Edits to a nanobody directed at a bacterial VRR-NUC domain-containing protein

Target, a VRR-NUC domain-containing protein: MRESTLQRRAIEYLRESGAYVFKVVGSAMQQRGTPDILCCYRGRMMGIEFKQPCKKPTKLQEVELQKIRDSGGIGVVIDDLM

Starting nanobody (both chains are numbered sequentially): EVQLVESGGGLVQAGGSLRLSCVASGISIKGLTLAWYRQPPGNERDWVATIILGYTSYADSVKGRFTVSRDNAKNTLYLQMNSLEPEDTATYYCWDSDNRIWGQGTLVTVSS

Backbone model:
Amino acid sequence: MRESTLQRRAIEYLRESGAYVFKVVGSAMQQRGTPDILCCYRGRMMGIEFKQPCKKPTKLQEVELQKIRDSGGIGVVIDDLM
Amino acid sequence: EVQLVESGGGLVQAGGSLRLSCVASGISIKGLTLAWYRQPPGNERDWVATIILGYTSYADSVKGRFTVSRDNAKNTLYLQMNSLEPEDTATYYCWDSDNRIWGQGTLVTVSS
């Protein structure tokens, strides 16, 4: 499944599950490694990276996800639909 | 009151498998964001896996070898660990992200 399809279906599912979902659109002012999606779910910040099953996040992306976890949020990499 | 209790740890040879359990009491795990962490001897606690809604996510070092799952009827979170390596030696903790509760931990020792 292509990453864009995985992302779109995940956004729909997250919203149906009650999450406030913001898709991060790149810009020149945006820090590198920002997760593909930021959302608020059950009062918690969540950062999500989408990858094809054989791929892994860059080191920069993983650092950003870890910063979210260290701050009390949820940082995950999704490479599969439910 | 609200407790998470891990079990299933032990001594296993490299290449072996173990299944860890984390039983919750005082709350239902349905809908919660749950995770496994591990603390190798003398090191910091590292993230291993998270289950959130219908998604699972894994640290790169365990991807393909470990599987997190939950059984809402038994109020239990599982970690299936396959192809264990000595580097997997650690105390494993379950973490309830929503209520910010740690379990007491279960020791896994992988011998070469």
């Amino acid at each position: 499944m292509r990453e864009s399809t995985l992302q779109r279906r995940a956004i729909e599912y997250l919203r149906e599950s009650g999450a406030y979902v913001f898709k991060v659109v790149g810009s020149a002012m945006q820090q590198r490694g920002t997760p593909d999606i930021l959302c608020c779910y059950r009062g918690r910040m969540m950062g999500i990276e989408f990858k094809q099953p054989c791929k892994k996040p860059t080191k920069l992306q993983e650092v950003e996800l870890q910063k979210i976890r260290d701050s009390g949020g949820i940082g995950v990499v999704i490479d599969d639909l439910m | 009151e609200v407790q998470l209790v891990e079990s299933g740890g032990g001594l296993v040879q490299a290449g072996g498998s173990l299944r860890l359990s984390c039983v919750a009491s005082g709350i239902s795990i349905k809908g919660l964001t749950l995770a496994w962490y591990r603390q190798p001897p003398g090191n910091e606690r590292d993230w291993v896996a998270t289950i959130i809604l219908g998604y699972t996510s894994y640290a790169d070092s365990v991807k393909g070898r470990f599987t997190v799952s939950r059984d809402n009827a038994k109020n239990t979170l599982y970690l299936q660990m396959n192809s264990l390596e000595p580097e997997d030696t650690a105390t494993y903790y379950c973490w309830d992200s929503d209520n910010r509760i740690w379990g007491q931990g279960t020791l896994v020792t992988v011998s070469s």

All structures here are computed, so every effect on binding is a prediction rather than a measurement.

The first variant, L53I, ranks worse than the starting design, which serves as the reference. In CDR2, L53 lies against Y13 and S17 of a target helix and Y41 of a target strand. The variant has no reliable pose. Isoleucine is as hydrophobic as leucine but branches closer to the backbone, so shape probably matters here.

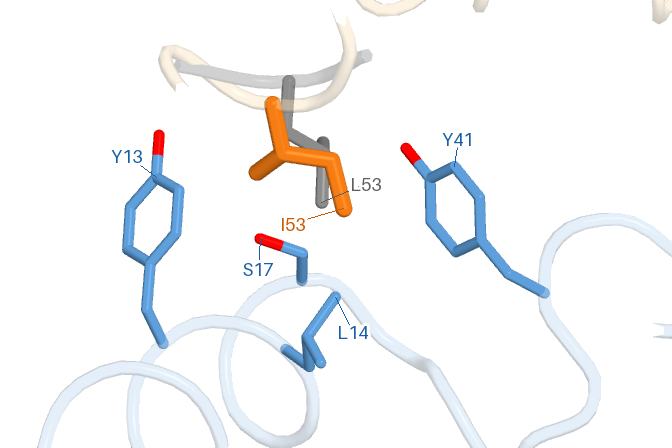
L53I beside target Y13, L14, S17 and Y41, with the old side chain in gray, the new one in orange and target residues in blue. Each close-up shows one of several predicted models, with close polar atoms joined by dashes; some don't hold up in repeat predictions, and the text doesn't count them.

S57D gives a poorer predicted binder. S57, also in CDR2, rests against target V76 and hydrogen-bonds to the backbone of target V77. The variant cannot be placed with confidence, but aspartate would bring a charge against a nonpolar side chain and lacks serine's hydrogen-bond donor.

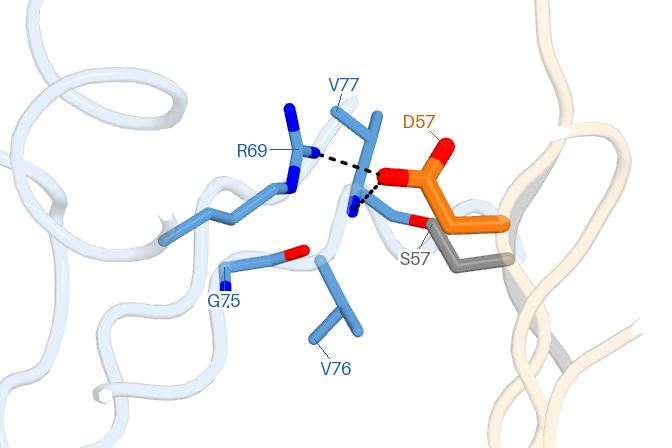
S57D near target R69, G75, V76 and V77.

With S97R, the design ranks far worse. This CDR3 serine hydrogen-bonds to target R44 through both backbone and side chain. No dependable pose emerges, and a long, positive side chain beside the target's arginine plausibly causes crowding and repulsion.

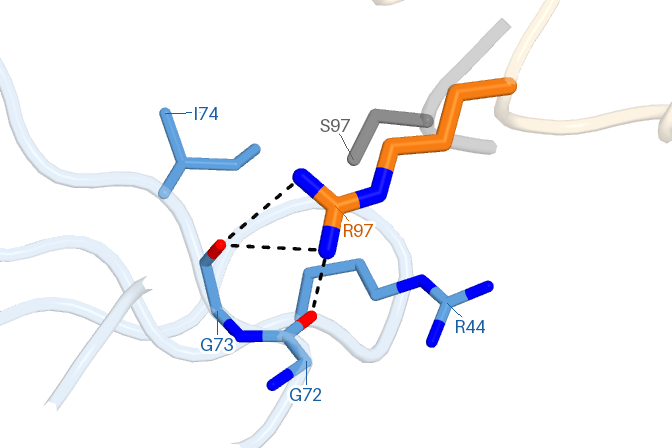
S97R with target R44, G72, G73 and I74.

G54W is a much poorer predicted binder. G54 in CDR2 contributes a backbone hydrogen bond to target Y13. The variant's placement is uncertain, though the rigid indole ring may be too bulky to settle beside the target helix.

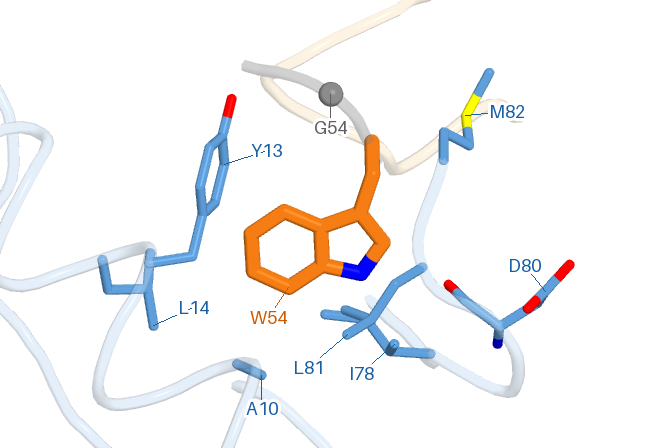
G54W among target residues including Y13, L14, L81 and M82.

The CDR2 variant L53I/G54E/Y55F/T56K ranks worse. Besides altering positions 53 and 54, it changes Y55, which contacts target A10, Y13 and I78, and T56, which only grazes target V77. There is no trustworthy pose to inspect. L53I is unfavorable alone and could suffice to explain the loss, leaving the other edits unjudged.

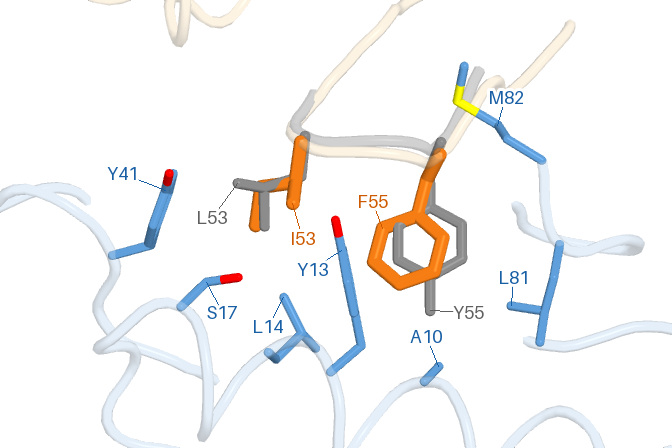
The Y55F and L53I edits near target A10, Y13, S17 and Y41.

T33V/T50F/D98W/R100H ranks far worse. In the reference, T33 in CDR1 touches target I74, T50 in CDR2 touches target V76, and in CDR3 D98 forms a salt bridge with target R42 while R100 sits near target R44. The variant's binding mode is unresolved. Loss of the salt bridge and the bulk of the new rings are both possible causes.

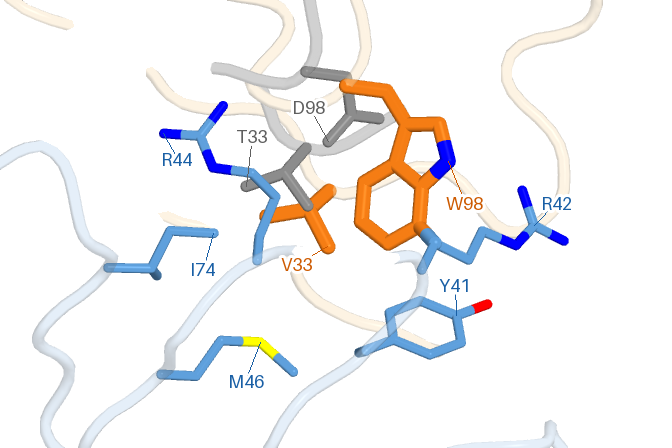
The D98W and T33V edits with target Y41, R42, R44, M46 and I74.

R100H alone ranks about the same as the reference. Histidine replaces the close approach of two positive charges with a hydrogen bond to target R44. The exchange looks favorable but brings no predicted gain, and it is not kept. It is also unlikely to explain the preceding loss by itself.

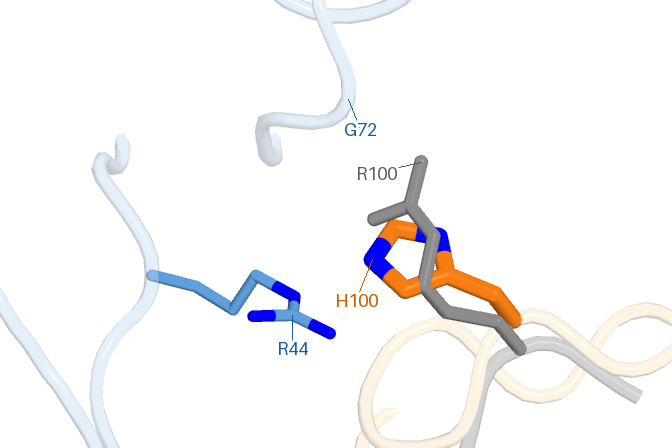
R100H beside target R44 and G72.

G54K is a better predicted binder and becomes the reference. The backbone hydrogen bond to target Y13 survives, and the lysine now also lies against that tyrosine. Its slender, flexible chain can probably cover the ring while leaving the charged tip in solvent, a fit that tryptophan may be unable to adopt.

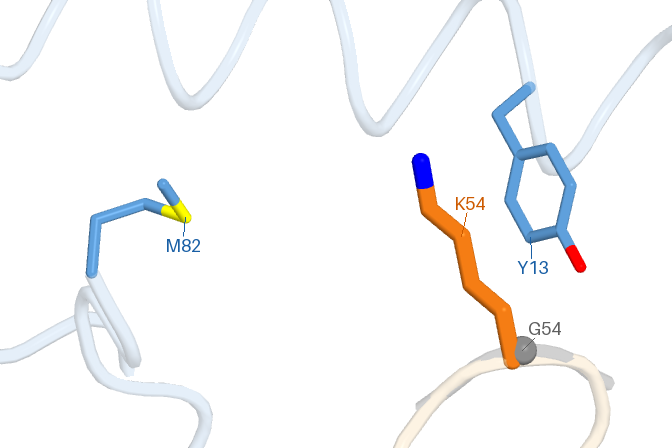
G54K with target Y13 and M82.

Adding S97N makes the design rank better, and the edit is carried forward. Asparagine keeps the backbone hydrogen bond to target R44 and reaches target I74. Nearby, binder R100 now touches target G72 and hydrogen-bonds to its backbone. A modestly larger, neutral side chain may seat CDR3 more snugly, without the length and charge of arginine.

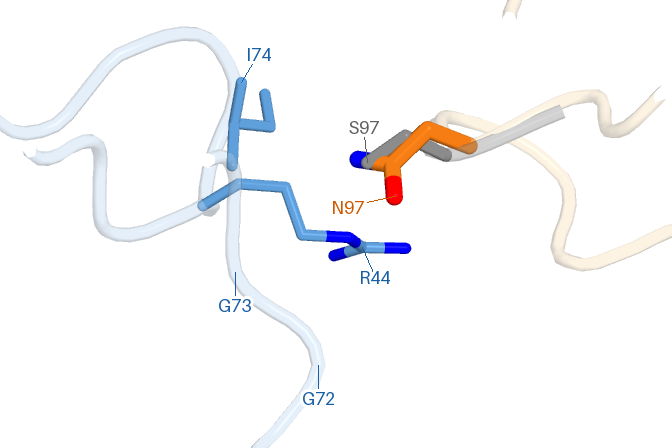
S97N with target R44, G72, G73 and I74.

Y55F leaves the ranking essentially unchanged and is not adopted. Phenylalanine keeps the tyrosine's contacts with target Y13 and I78 and adds target L14 and L81, while binder K54 also reaches target L81. The hydroxyl seems dispensable in this hydrophobic patch, but the wider contact yields no predicted benefit.

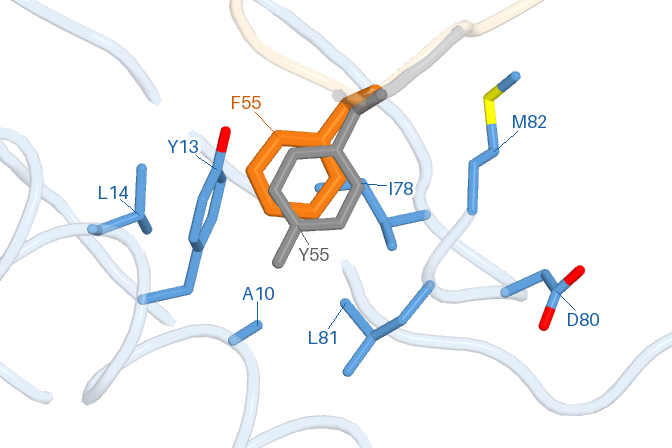
Y55F among target residues including Y13, L14, I78 and L81.

With L53G, the nanobody is a far poorer predicted binder. Glycine loses leucine's contacts with target S17 and Y41 and scarcely reaches target Y13. Binder Y55 gains contact with target A10 and L81, evidently without compensating. Together with L53I, this suggests that the site needs filling, and by a side chain of leucine's shape.

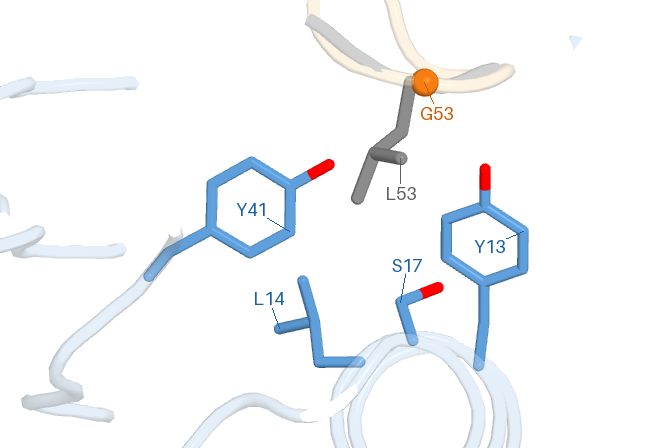
L53G beside target Y13, L14, S17 and Y41.

T33D/L53A/Y55H/S57G ranks far worse and has no convincing pose. The edits put a charge by target I74, shorten the leucine, place a more polar ring by target Y13 and I78, and remove the hydroxyl that bonds to the target V77 backbone. Each could weaken the nonpolar or hydrogen-bonded contacts, and their effects cannot be separated.

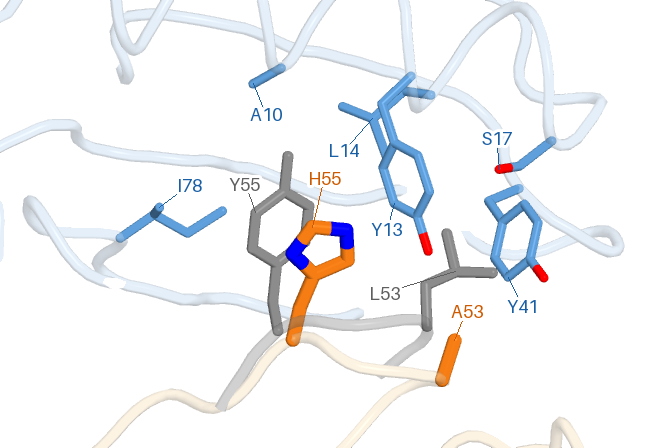
The L53A and Y55H edits, laid onto the earlier design's pose, near target Y13, S17, Y41 and I78.

G31N/I52V/Y55F/N99H ranks better, and all four edits enter the reference. In CDR2, V52 retains isoleucine's contacts with target Y41, M46 and I74, while F55 again extends to target L14 and L81, and K54 reaches the latter too. N31 in CDR1 only brushes target Y41 and R42, as H99 in CDR3 does target R44. Binder N97 trades its contact with target I74 for a side-chain hydrogen bond to target R44. Since Y55F alone is neutral, the gain probably involves the other edits or their combination, but the contacts do not single one out.

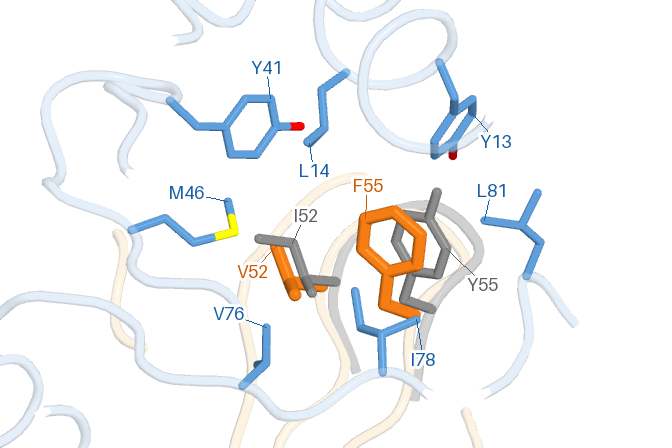
The Y55F and I52V edits with target Y13, L14, Y41, M46, I78 and L81.

The variant L53Y/F55L/S57R/H99V is a much poorer predicted binder. Its position on the target is uncertain. It enlarges the leucine between target Y13 and Y41, removes the ring from the neighboring hydrophobic patch, and puts arginine where serine fits against the target strand. These CDR2 changes seem likelier causes than the peripheral H99V, although none is tested alone.

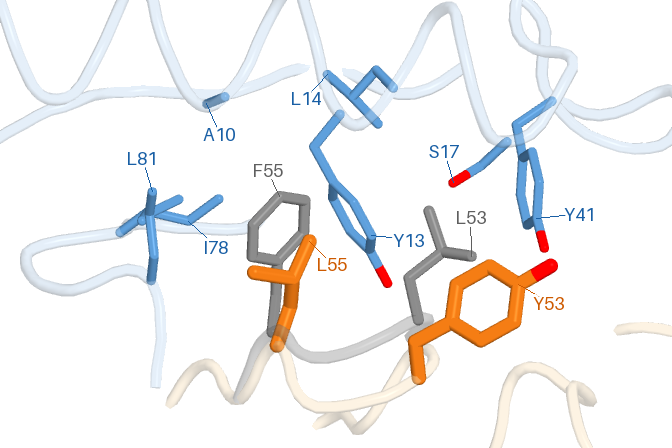
The F55L and L53Y edits, laid onto the earlier design's pose, near target Y13, L14, Y41, I78 and L81.

N31G/T33V/K54G/N97S ranks far worse. G54 keeps its backbone hydrogen bond but gives up lysine's contacts with target Y13, L81 and M82. S97 still bonds to target R44, yet binder D98 and R100 lose contacts with that arginine, and V52 leaves target I74. New contacts, including those of G31 and V33 with target Y41, do not make up the difference. Reversing two individually favorable edits, at positions 54 and 97, probably accounts for some of the decline.

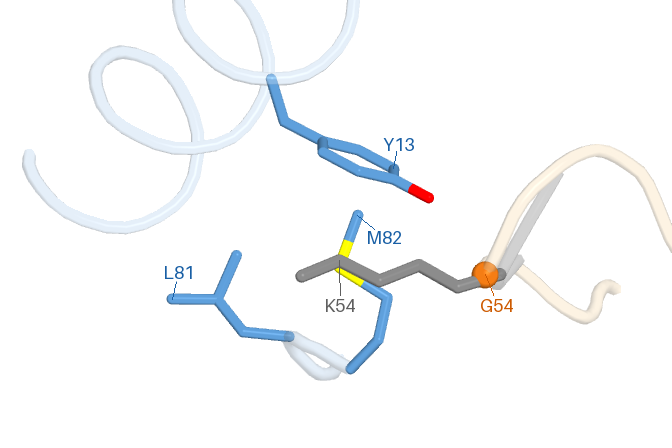
The K54G edit with target Y13, L81 and M82.

For V52A/K54G/N97I/R100S, the ranking is again far worse, with no credible pose. Alanine offers less surface to target Y41, M46 and I74, glycine uncovers target Y13, and isoleucine has no side-chain hydrogen bond to offer target R44. Serine also falls short of arginine's reach toward target G72. Several losses may add together.

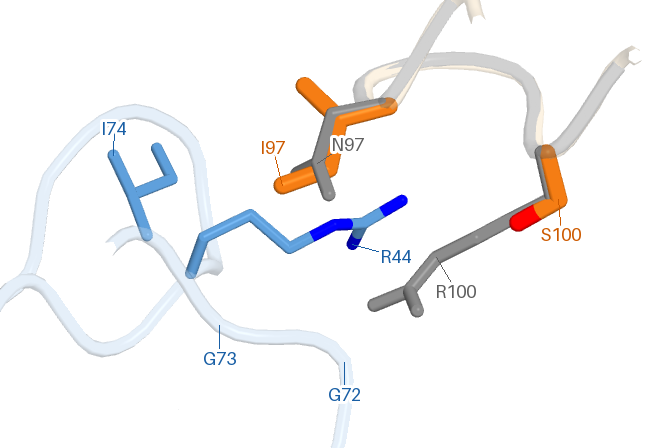
The N97I and R100S edits, laid onto the earlier design's pose, with target R44, G72, G73 and I74.

L53I/K54F/F55Y/R100W gives a far poorer predicted binder. I53 touches only target Y41, and F54 contacts target Y13 and L14 without the backbone hydrogen bond. Y55 moves off those two residues and hydrogen-bonds to target D79 and D80, while W100 stays against target R44 and G72 but loses the bond to the latter. Binder V52, though unedited, loses target Y41, M46 and I74. CDR2 appears to have shifted, and its new polar contacts probably cannot replace the lost packing.

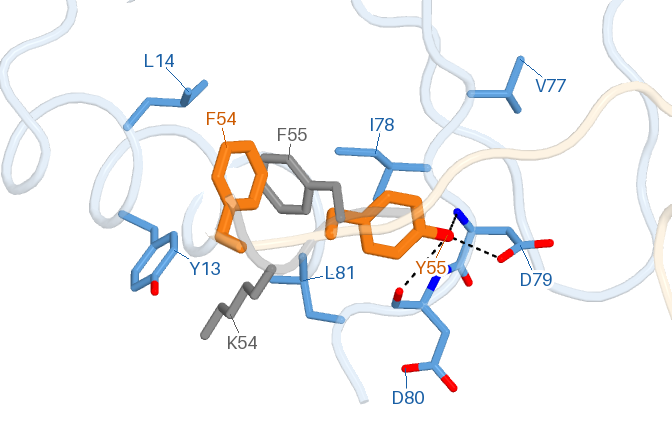
The F55Y and K54F edits with target Y13, L14, I78, D79, D80 and L81.

R100S on its own ranks on a par with the reference and is not retained. Serine gives up the contacts with target G72 and only skims target R44, and binder N97 loses its side-chain bond to that arginine. Relief of charge repulsion may offset these losses, or the contacts may simply be worth little. As with R100H, the position appears tolerant.

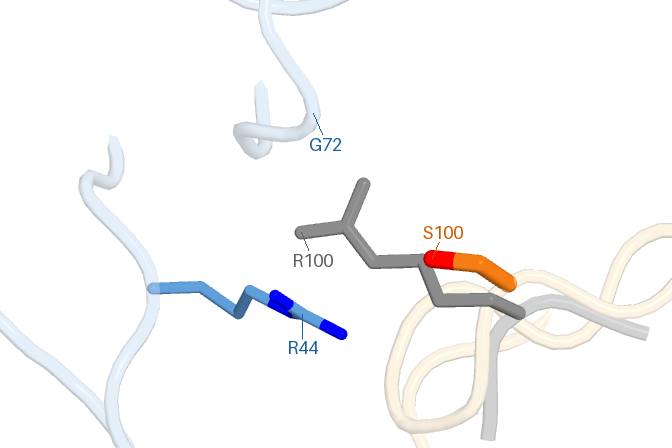
R100S beside target R44 and G72.

D98P ranks far worse. Proline keeps a backbone hydrogen bond to target R44 but abolishes the salt bridge with target R42. Binder N97 gains a bond to the target G73 backbone, and R100 leaves target G72. Because R100S loses the G72 contacts without penalty, the missing salt bridge, or proline's constraint on the loop, is the likelier cause.

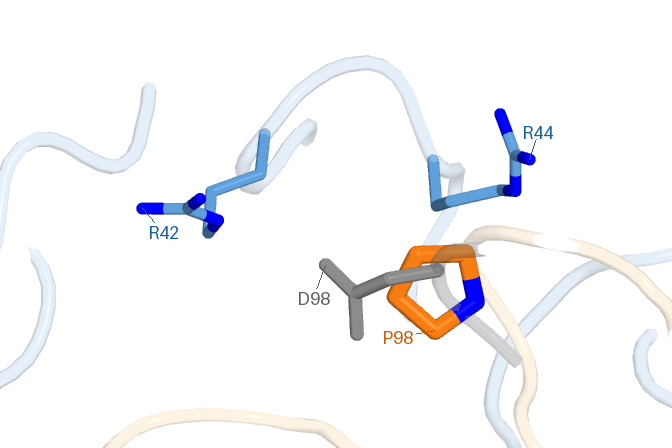
D98P with target R42 and R44.

The best design overall carries G31N/I52V/G54K/Y55F/S97N/N99H. It ranks far better than the starting nanobody, and its interface is modeled with confidence.

Final sequence: EVQLVESGGGLVQAGGSLRLSCVASGISIKNLTLAWYRQPPGNERDWVATIVLKFTSYADSVKGRFTVSRDNAKNTLYLQMNSLEPEDTATYYCWDNDHRIWGQGTLVTVSS

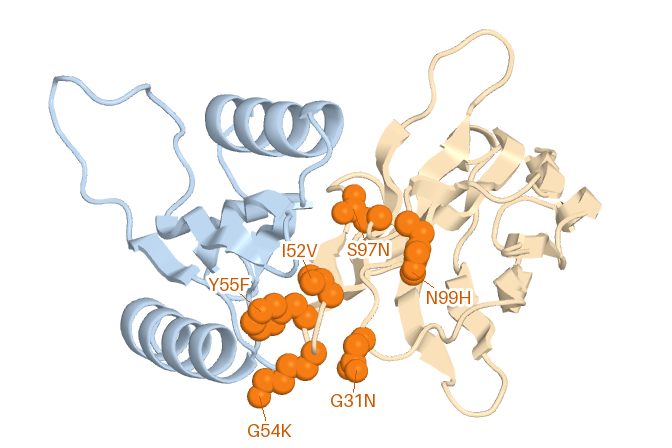
The final complex, with the target in pale blue, the binder in pale orange and side chains that differ from the start as orange spheres.

The predictions favor a CDR2 that closely fits the target's largely nonpolar face. This means valine or isoleucine at binder position 52 against target Y41, M46 and I74, leucine at 53 between target Y13 and Y41, and flexible lysine at 54 along target Y13. Position 55 suits phenylalanine or tyrosine near target Y13 and I78, and position 57 a small serine that bonds to the target V77 backbone. Binder T33, W47 and T50 contact target I74, R69 and V76 respectively, and framework K63 pairs with target D79, though none of these is tested singly.

In CDR3, the predictions favor neutral, polar asparagine at 97 beside target R44 and aspartate at 98 opposite target R42, while position 100 tolerates histidine or serine. They disfavor removing or reshaping the leucine at 53, tryptophan at 54, aspartate at 57, arginine at 97 and proline at 98. Added contacts alone do not reliably improve predicted binding, so the CDR2 fit and the salt bridge to target R42 are the features to preserve first.